# Ranking minibinder variants against a bacterial 4Fe-4S ferredoxin-type protein

The target is a bacterial protein containing a 4Fe-4S ferredoxin-type domain. Its site combines helical surfaces with cysteine-bearing loops, and its partner here is a 65-residue minibinder.

Target sequence: MTKILKAKFPEKCIGCELCILEMQRQINKIGFEGSVIRVLKKPRMNTDGADGLEYSIVLDPQINKFDIKKIKEICPTQVFTIEDQENGLIG

Starting binder sequence: SEEREVYRILGNREAAREIVRGARRFIEEDASAARIVKSVSKRYGISIRRTGKSFVRAYRVIMAQ

The predicted pose of the binder on its target:
Amino acid sequence: MTKILKAKFPEKCIGCELCILEMQRQINKIGFEGSVIRVLKKPRMNTDGADGLEYSIVLDPQINKFDIKKIKEICPTQVFTIEDQENGLIG
Amino acid sequence: SEEREVYRILGNREAAREIVRGARRFIEEDASAARIVKSVSKRYGISIRRTGKSFVRAYRVIMAQ
């Protein structure tokens, strides 16, 4: 089984971007090219809010090459979980 | 300077100093950023959002030197 990082509680996200900071710190240490976490703010003007979230968090699958425990722990509002990757149905 | 950039976000000089110190400890000693942000937020009555963004800014300014 493989441990994976999920943004399970995106409604708790406050847009602080500490998770991106930890990603950047690890990138500087290991020389990874690119970004694996994005935090996108929804417009404030009472948007239609299709999912009802103030922020969207996008994780690239390559994030699991990082120290994901540190990424989970840096979030002050506990948006992230570390879960075992279960076998899904493949086609 | 780091403190001026962080002060711009927080509006409190002592809080800014603590955030800059915290960011340096995070870099140099692997100190807990989440704990520092929560502590400063609570002590100075500044939202976790603003405090967290200020920590990120402090980190980026320090690393640009």

On the target, the site includes the helix residues L18, L21, E22, R25, K70 and I74, and the loop stretches I14 to E17 and C75 to Q78. Every structure and outcome here is computed rather than measured. Each trial alters the incumbent, the best design so far, and is judged against it.

## Trial 1

Problem: Binder G52, in helix 4, only grazes target C16 and L18. Should G to W at position 52 be considered a downgrade?

Solution: Yes, a large predicted downgrade. The variant cannot be placed reliably on the target, probably because tryptophan needs more room than this position offers. The starting design stays.

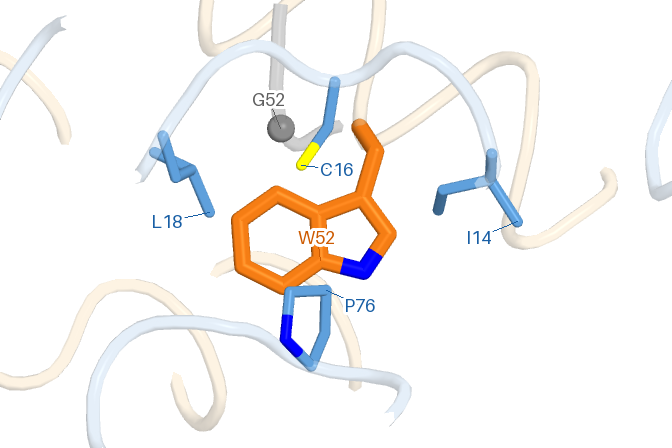
G to W at position 52 near target I14, C16, L18 and P76, with the old side chain gray, the new one orange and target residues blue. Only one of the repeated predictions is pictured each time, with dashes for its possible hydrogen bonds; the description keeps to bonds found in a majority of the models.

## Trial 2

Problem: Binder F26, in helix 2, lies against target L21, R25 and I74, with a backbone hydrogen bond to R25; G52 skims C16 and L18. With F to Y at position 26 and G to A at position 52, does predicted binding match, exceed or fall short of the incumbent's?

Solution: It exceeds it in the model, and both substitutions carry forward. Y26 adds hydrogen bonds to target E22 and R25, while the A52 methyl settles against C16 and L18. This trial alone cannot divide the credit.

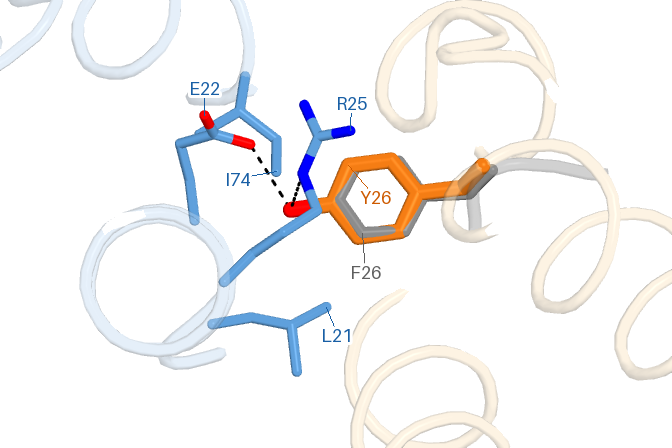
F to Y at position 26, with target L21, E22, R25 and I74.

## Trial 3

Problem: Binder Y26 hydrogen-bonds to target E22 and R25. Say whether Y to F at position 26 raises predicted binding.

Solution: It doesn't; predicted binding is about flat, and Y26 stays. Phenylalanine keeps the ring contacts and backbone bond but lacks the hydroxyl's bonds. The previous gain therefore seems to come from A52, whose methyl probably fills a small gap.

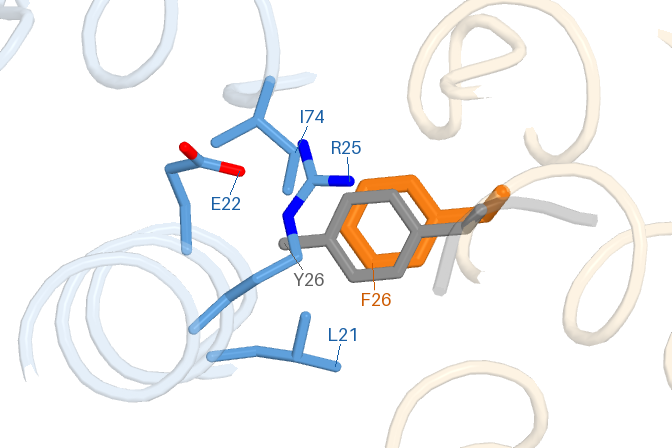
Y to F at position 26, with target L21, E22, R25 and I74.

## Trial 4

Problem: Binder Y26 rests on target L21, R25 and I74, and V56, in helix 4, on L18 and L21. Do Y to N at position 26 and V to F at position 56 strengthen modelled binding?

Solution: No, modelled binding gets much weaker. N26 hydrogen-bonds to target R25 but loses the packing and the E22 bond. F56 trades target L18 for E17, and binder R60 loses its salt bridge to E17. Either substitution could be disrupting the hydrophobic fit.

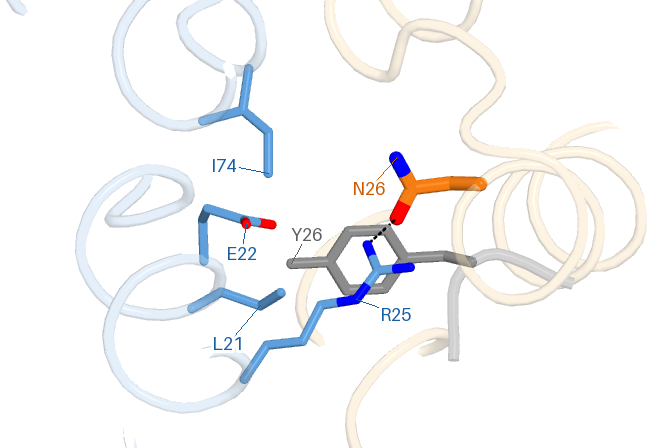
Y to N at position 26, with target L21, E22, R25 and I74.

## Trial 5

Problem: Binder I48, in helix 4, contacts target P76. True or false: with I to L at position 48, the design is predicted to bind less well than the incumbent.

Solution: False; it is predicted to bind better, and L48 carries forward. Leucine reaches both target I14 and P76, although binder R60 loses its salt bridge to E17. Branching farther from the backbone may suit the space between these loops.

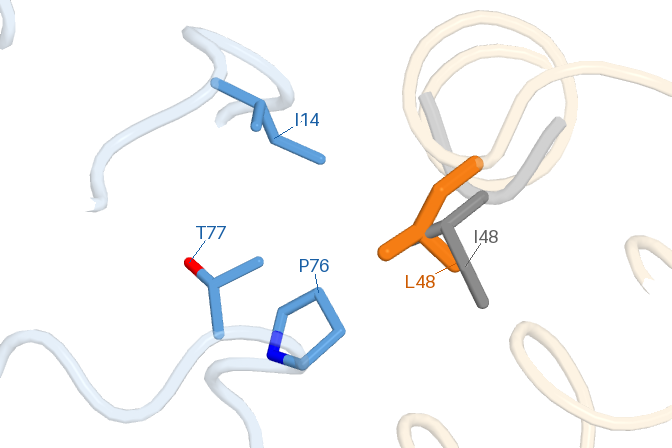
I to L at position 48, with target I14, P76 and T77.

## Trial 6

Problem: Binder L48 spans target I14 and P76. Say plainly whether L to F at position 48 helps or harms.

Solution: It harms predicted binding greatly. F48 touches the same residues, but binder K38 loses target P76, and binder F55 and V56 lose L18. Binder R49 nears the like-charged target K41, while binder Y59 gains a hydrogen bond to N28. The larger ring seems to shift the whole interface.

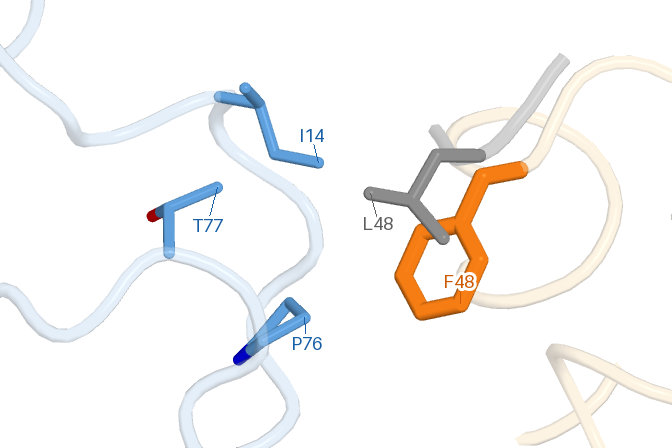
L to F at position 48, with target I14, P76 and T77.

## Trial 7

Problem: With L48 in place, binder Y26 still hydrogen-bonds to target E22 and R25. Is Y to F at position 26 a downgrade in this setting?

Solution: No, the prediction is essentially a lateral move, and Y26 stays. F26 loses the hydrogen bonds but still lies against target L21, R25 and I74, and binder Y59 gains contact with R25. The ring apparently matters more than the hydroxyl.

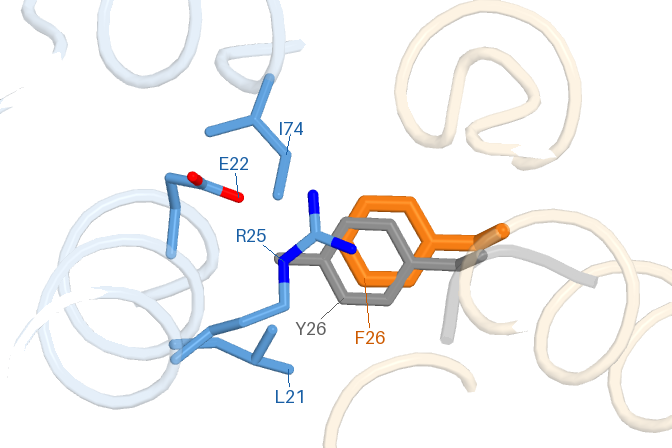
Y to F at position 26, with target L21, E22, R25 and I74.

## Trial 8

Problem: Binder F55, in helix 4, covers target L18 and L21. Determine whether F to E at position 55 retains, exceeds or falls short of the incumbent's computed binding.

Solution: Computed binding falls far short, and no dependable arrangement of the complex emerges. Burying a carboxylate against leucines likely costs hydration while giving up hydrophobic contact.

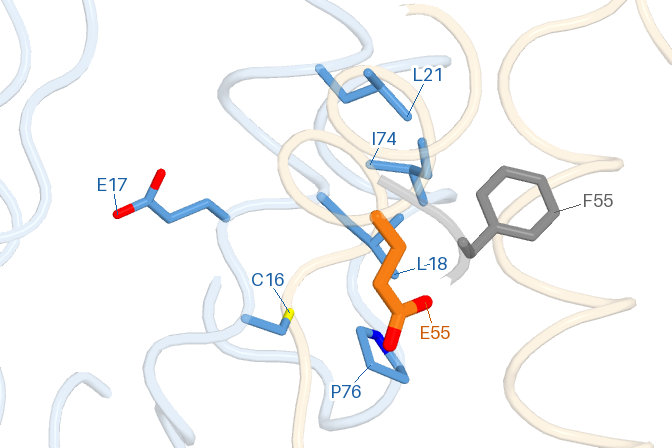
F to E at position 55, overlaid on the incumbent's pose, with target C16, E17, L18, L21, I74 and P76.

## Trial 9

Problem: Binder K38, in helix 3, leans on target P76, and V56 on L18 and L21. Say whether K to T at position 38 with V to F at position 56 raises predicted binding.

Solution: It doesn't; it lowers predicted binding. T38 hardly reaches target P76, and F56 again exchanges L18 for E17. Either loss of nonpolar contact could be responsible.

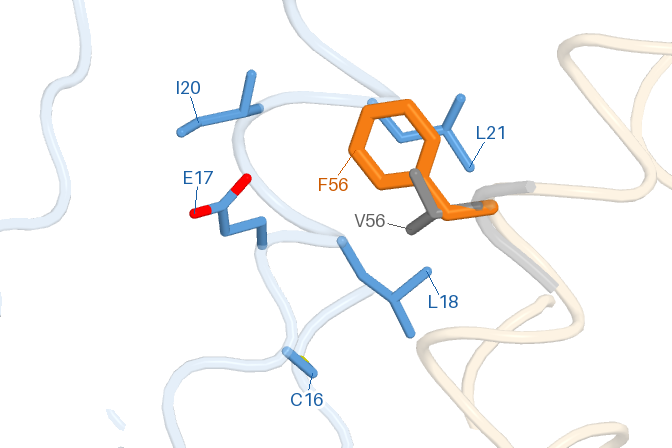
V to F at position 56, with target C16, E17, L18, I20 and L21.

## Trial 10

Problem: Binder D30, in a loop, forms salt bridges with target R25 and K70, while F55 covers L18 and L21. Do D to N at position 30 and F to D at position 55 strengthen expected binding?

Solution: No, expected binding gets far weaker, and the binder's placement is uncertain. Asparagine removes a complementary charge, and aspartate brings a charge to a hydrophobic patch. Trial 8 makes the latter suspect, but the effects are not separated.

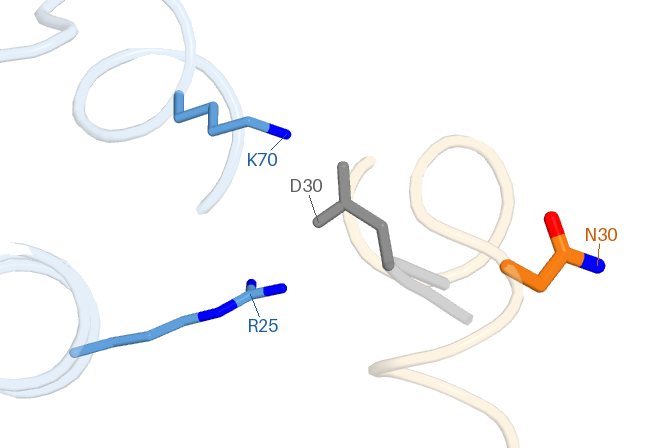
D to N at position 30, overlaid on the incumbent's pose, with target R25 and K70.

## Trial 11

Problem: Binder A34, in helix 3, touches target I74; R49, in helix 4, lies along I14 and hydrogen-bonds to its backbone. True or false: with A to F at position 34 and R to V at position 49, predicted binding drops below the incumbent's.

Solution: True, it is predicted to bind far less well. F34 spreads over target I74, C75 and P76, while V49 keeps I14 without the hydrogen bond. Binder V37 and Y59 gain contacts, but K38 loses target P76 and Y26 its backbone bond to R25. Crowding, lost bonds or both may explain the drop.

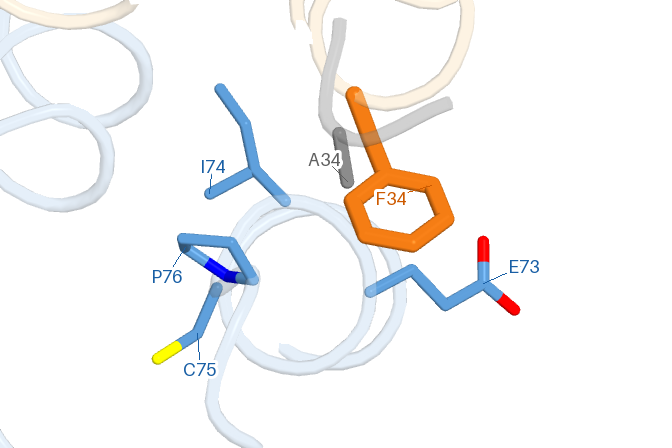
A to F at position 34, with target E73, I74, C75 and P76.

## Trial 12

Problem: Binder A52 sits against target C16 and L18. In plain terms, does A to Y at position 52 help or harm?

Solution: It harms predicted binding severely, leaving no trustworthy model of the complex. As with tryptophan, the ring probably overfills a space suited to a methyl.

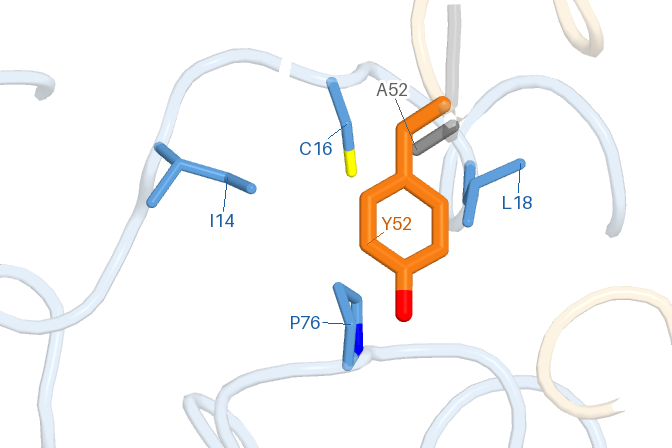
A to Y at position 52, with target I14, C16, L18 and P76.

## Trial 13

Problem: Binder A34 meets target I74, and K38 meets P76. Should A to W at position 34 with K to V at position 38 be considered a downgrade?

Solution: Yes, a large computed downgrade. W34 contacts target I74 and P76, while V38 makes no lasting contact. Bulk at 34 may hold helix 3 away, though shortening residue 38 could also contribute.

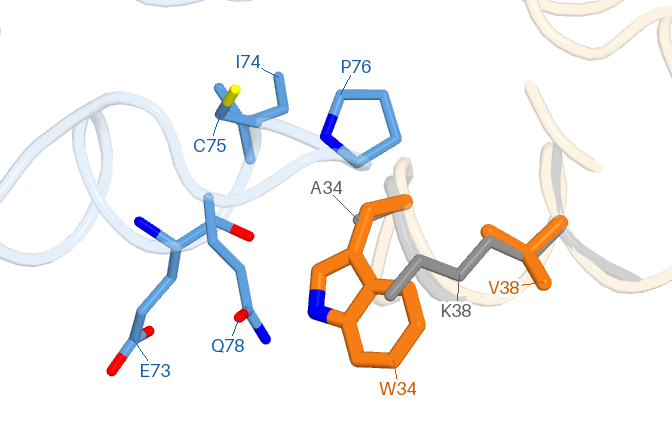
A to W at position 34 and K to V at position 38, with target E73, I74, C75, P76 and Q78.

## Trial 14

Problem: Binder Y26 contacts target L21, E22, R25 and I74, and F55 covers L18 and L21. With Y to F at position 26 and F to G at position 55, does modelled binding match, exceed or fall short of the incumbent's?

Solution: Modelled binding falls far short. F26 keeps its packing without the hydrogen bonds, and G55 has no stable hold on the target. Since F26 alone changes little, losing the F55 ring is the likely cause; glycine may also loosen the helix.

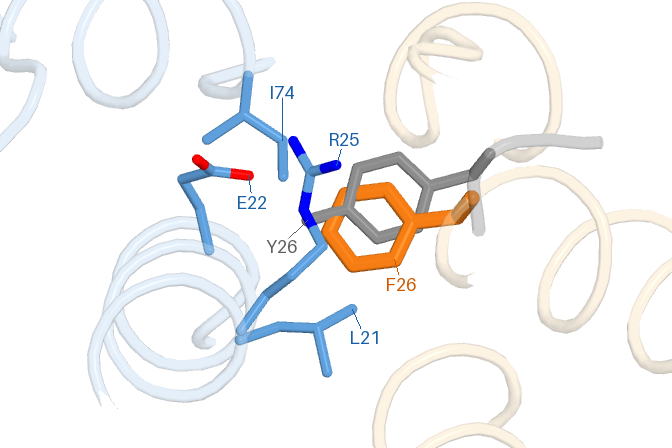
Y to F at position 26, with target L21, E22, R25 and I74.

## Trial 15

Problem: Binder K38 leans on target P76. Say whether K to L at position 38 raises predicted binding.

Solution: It doesn't; predicted binding is roughly flat, and K38 stays. Leucine also rests on target P76, suggesting that lysine contributes through its hydrocarbon stem more than its charge.

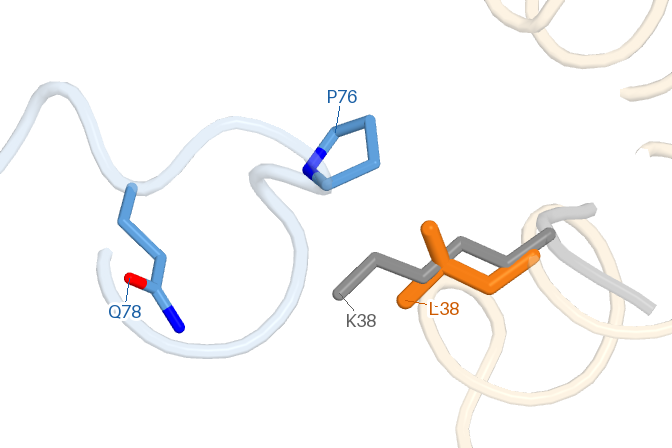
K to L at position 38, with target P76 and Q78.

## Trial 16

Problem: Binder L48 spans target I14 and P76. Does L to D at position 48 strengthen computed binding?

Solution: No, computed binding gets much weaker. D48 merely brushes target I14 and loses P76. Aspartate is probably too short and too polar for this nonpolar spot.

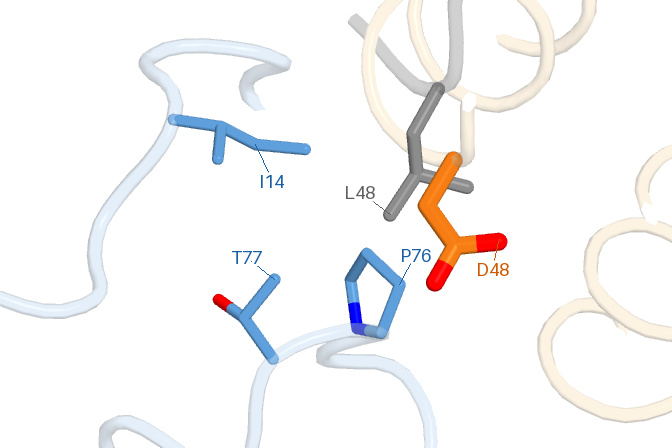
L to D at position 48, with target I14, P76 and T77.

## Trial 17

Problem: Binder A34 touches target I74. True or false: with A to G at position 34, the design is expected to bind less well than the incumbent.

Solution: True, it is expected to bind less well. G34 only skims target E73 and I74. The missing methyl likely costs both packing and helix stability.

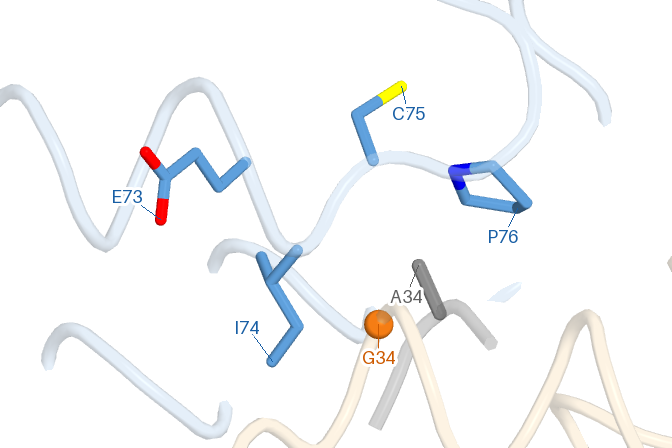
A to G at position 34, with target E73, I74, C75 and P76.

## Trial 18

Problem: Binder V56 rests on target L18 and L21. Say plainly whether V to I at position 56 helps or harms.

Solution: It helps predicted binding, and I56 carries forward. Isoleucine reaches target E17 while keeping L21 and, unlike phenylalanine, L18. Binder F55 loses L18, but the modest enlargement appears to improve the overall fit.

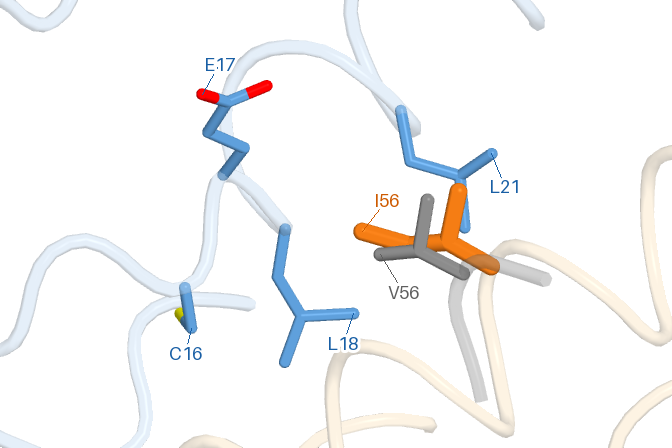
V to I at position 56, with target C16, E17, L18 and L21.

## The best design

The overall best carries F to Y at position 26, I to L at position 48, G to A at position 52 and V to I at position 56. It is predicted to bind far better than the start, with a confidently modelled interface.

Final binder sequence: SEEREVYRILGNREAAREIVRGARRYIEEDASAARIVKSVSKRYGISLRRTAKSFIRAYRVIMAQ

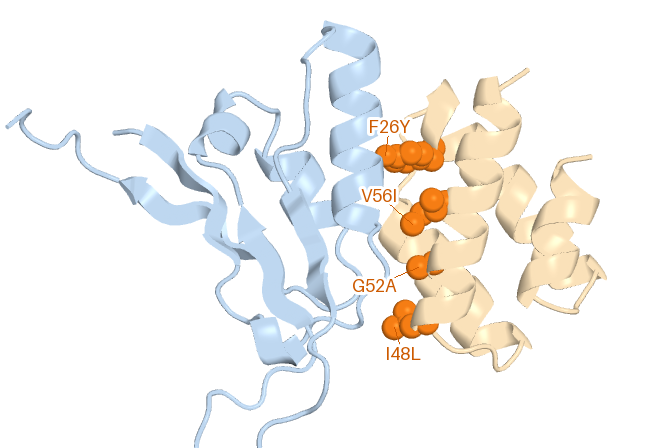
The final complex, with the target pale blue, the binder pale orange and side chains that differ from the start as orange spheres.

## What this target wants from a binder

The predictions favor closely sized hydrophobic side chains along binder helix 4: leucine at 48 between target I14 and P76, alanine at 52 against C16 and L18, phenylalanine at 55 on L21, and isoleucine at 56 across E17, L18 and L21.

Elsewhere they favor tyrosine or phenylalanine at binder position 26 against target R25 and I74, alanine at 34 beside I74, and lysine or leucine at 38 to reach P76. Binder D30 pairs with target R25 and K70, and binder R49 bonds to the I14 backbone, though neither is tested alone.

The predictions argue against aromatic bulk at binder positions 48 and 52, and probably at 34 and 56, where it appears only alongside other substitutions. They also disfavor negative charge at 48 or 55 and glycine at 34, 52 or 55.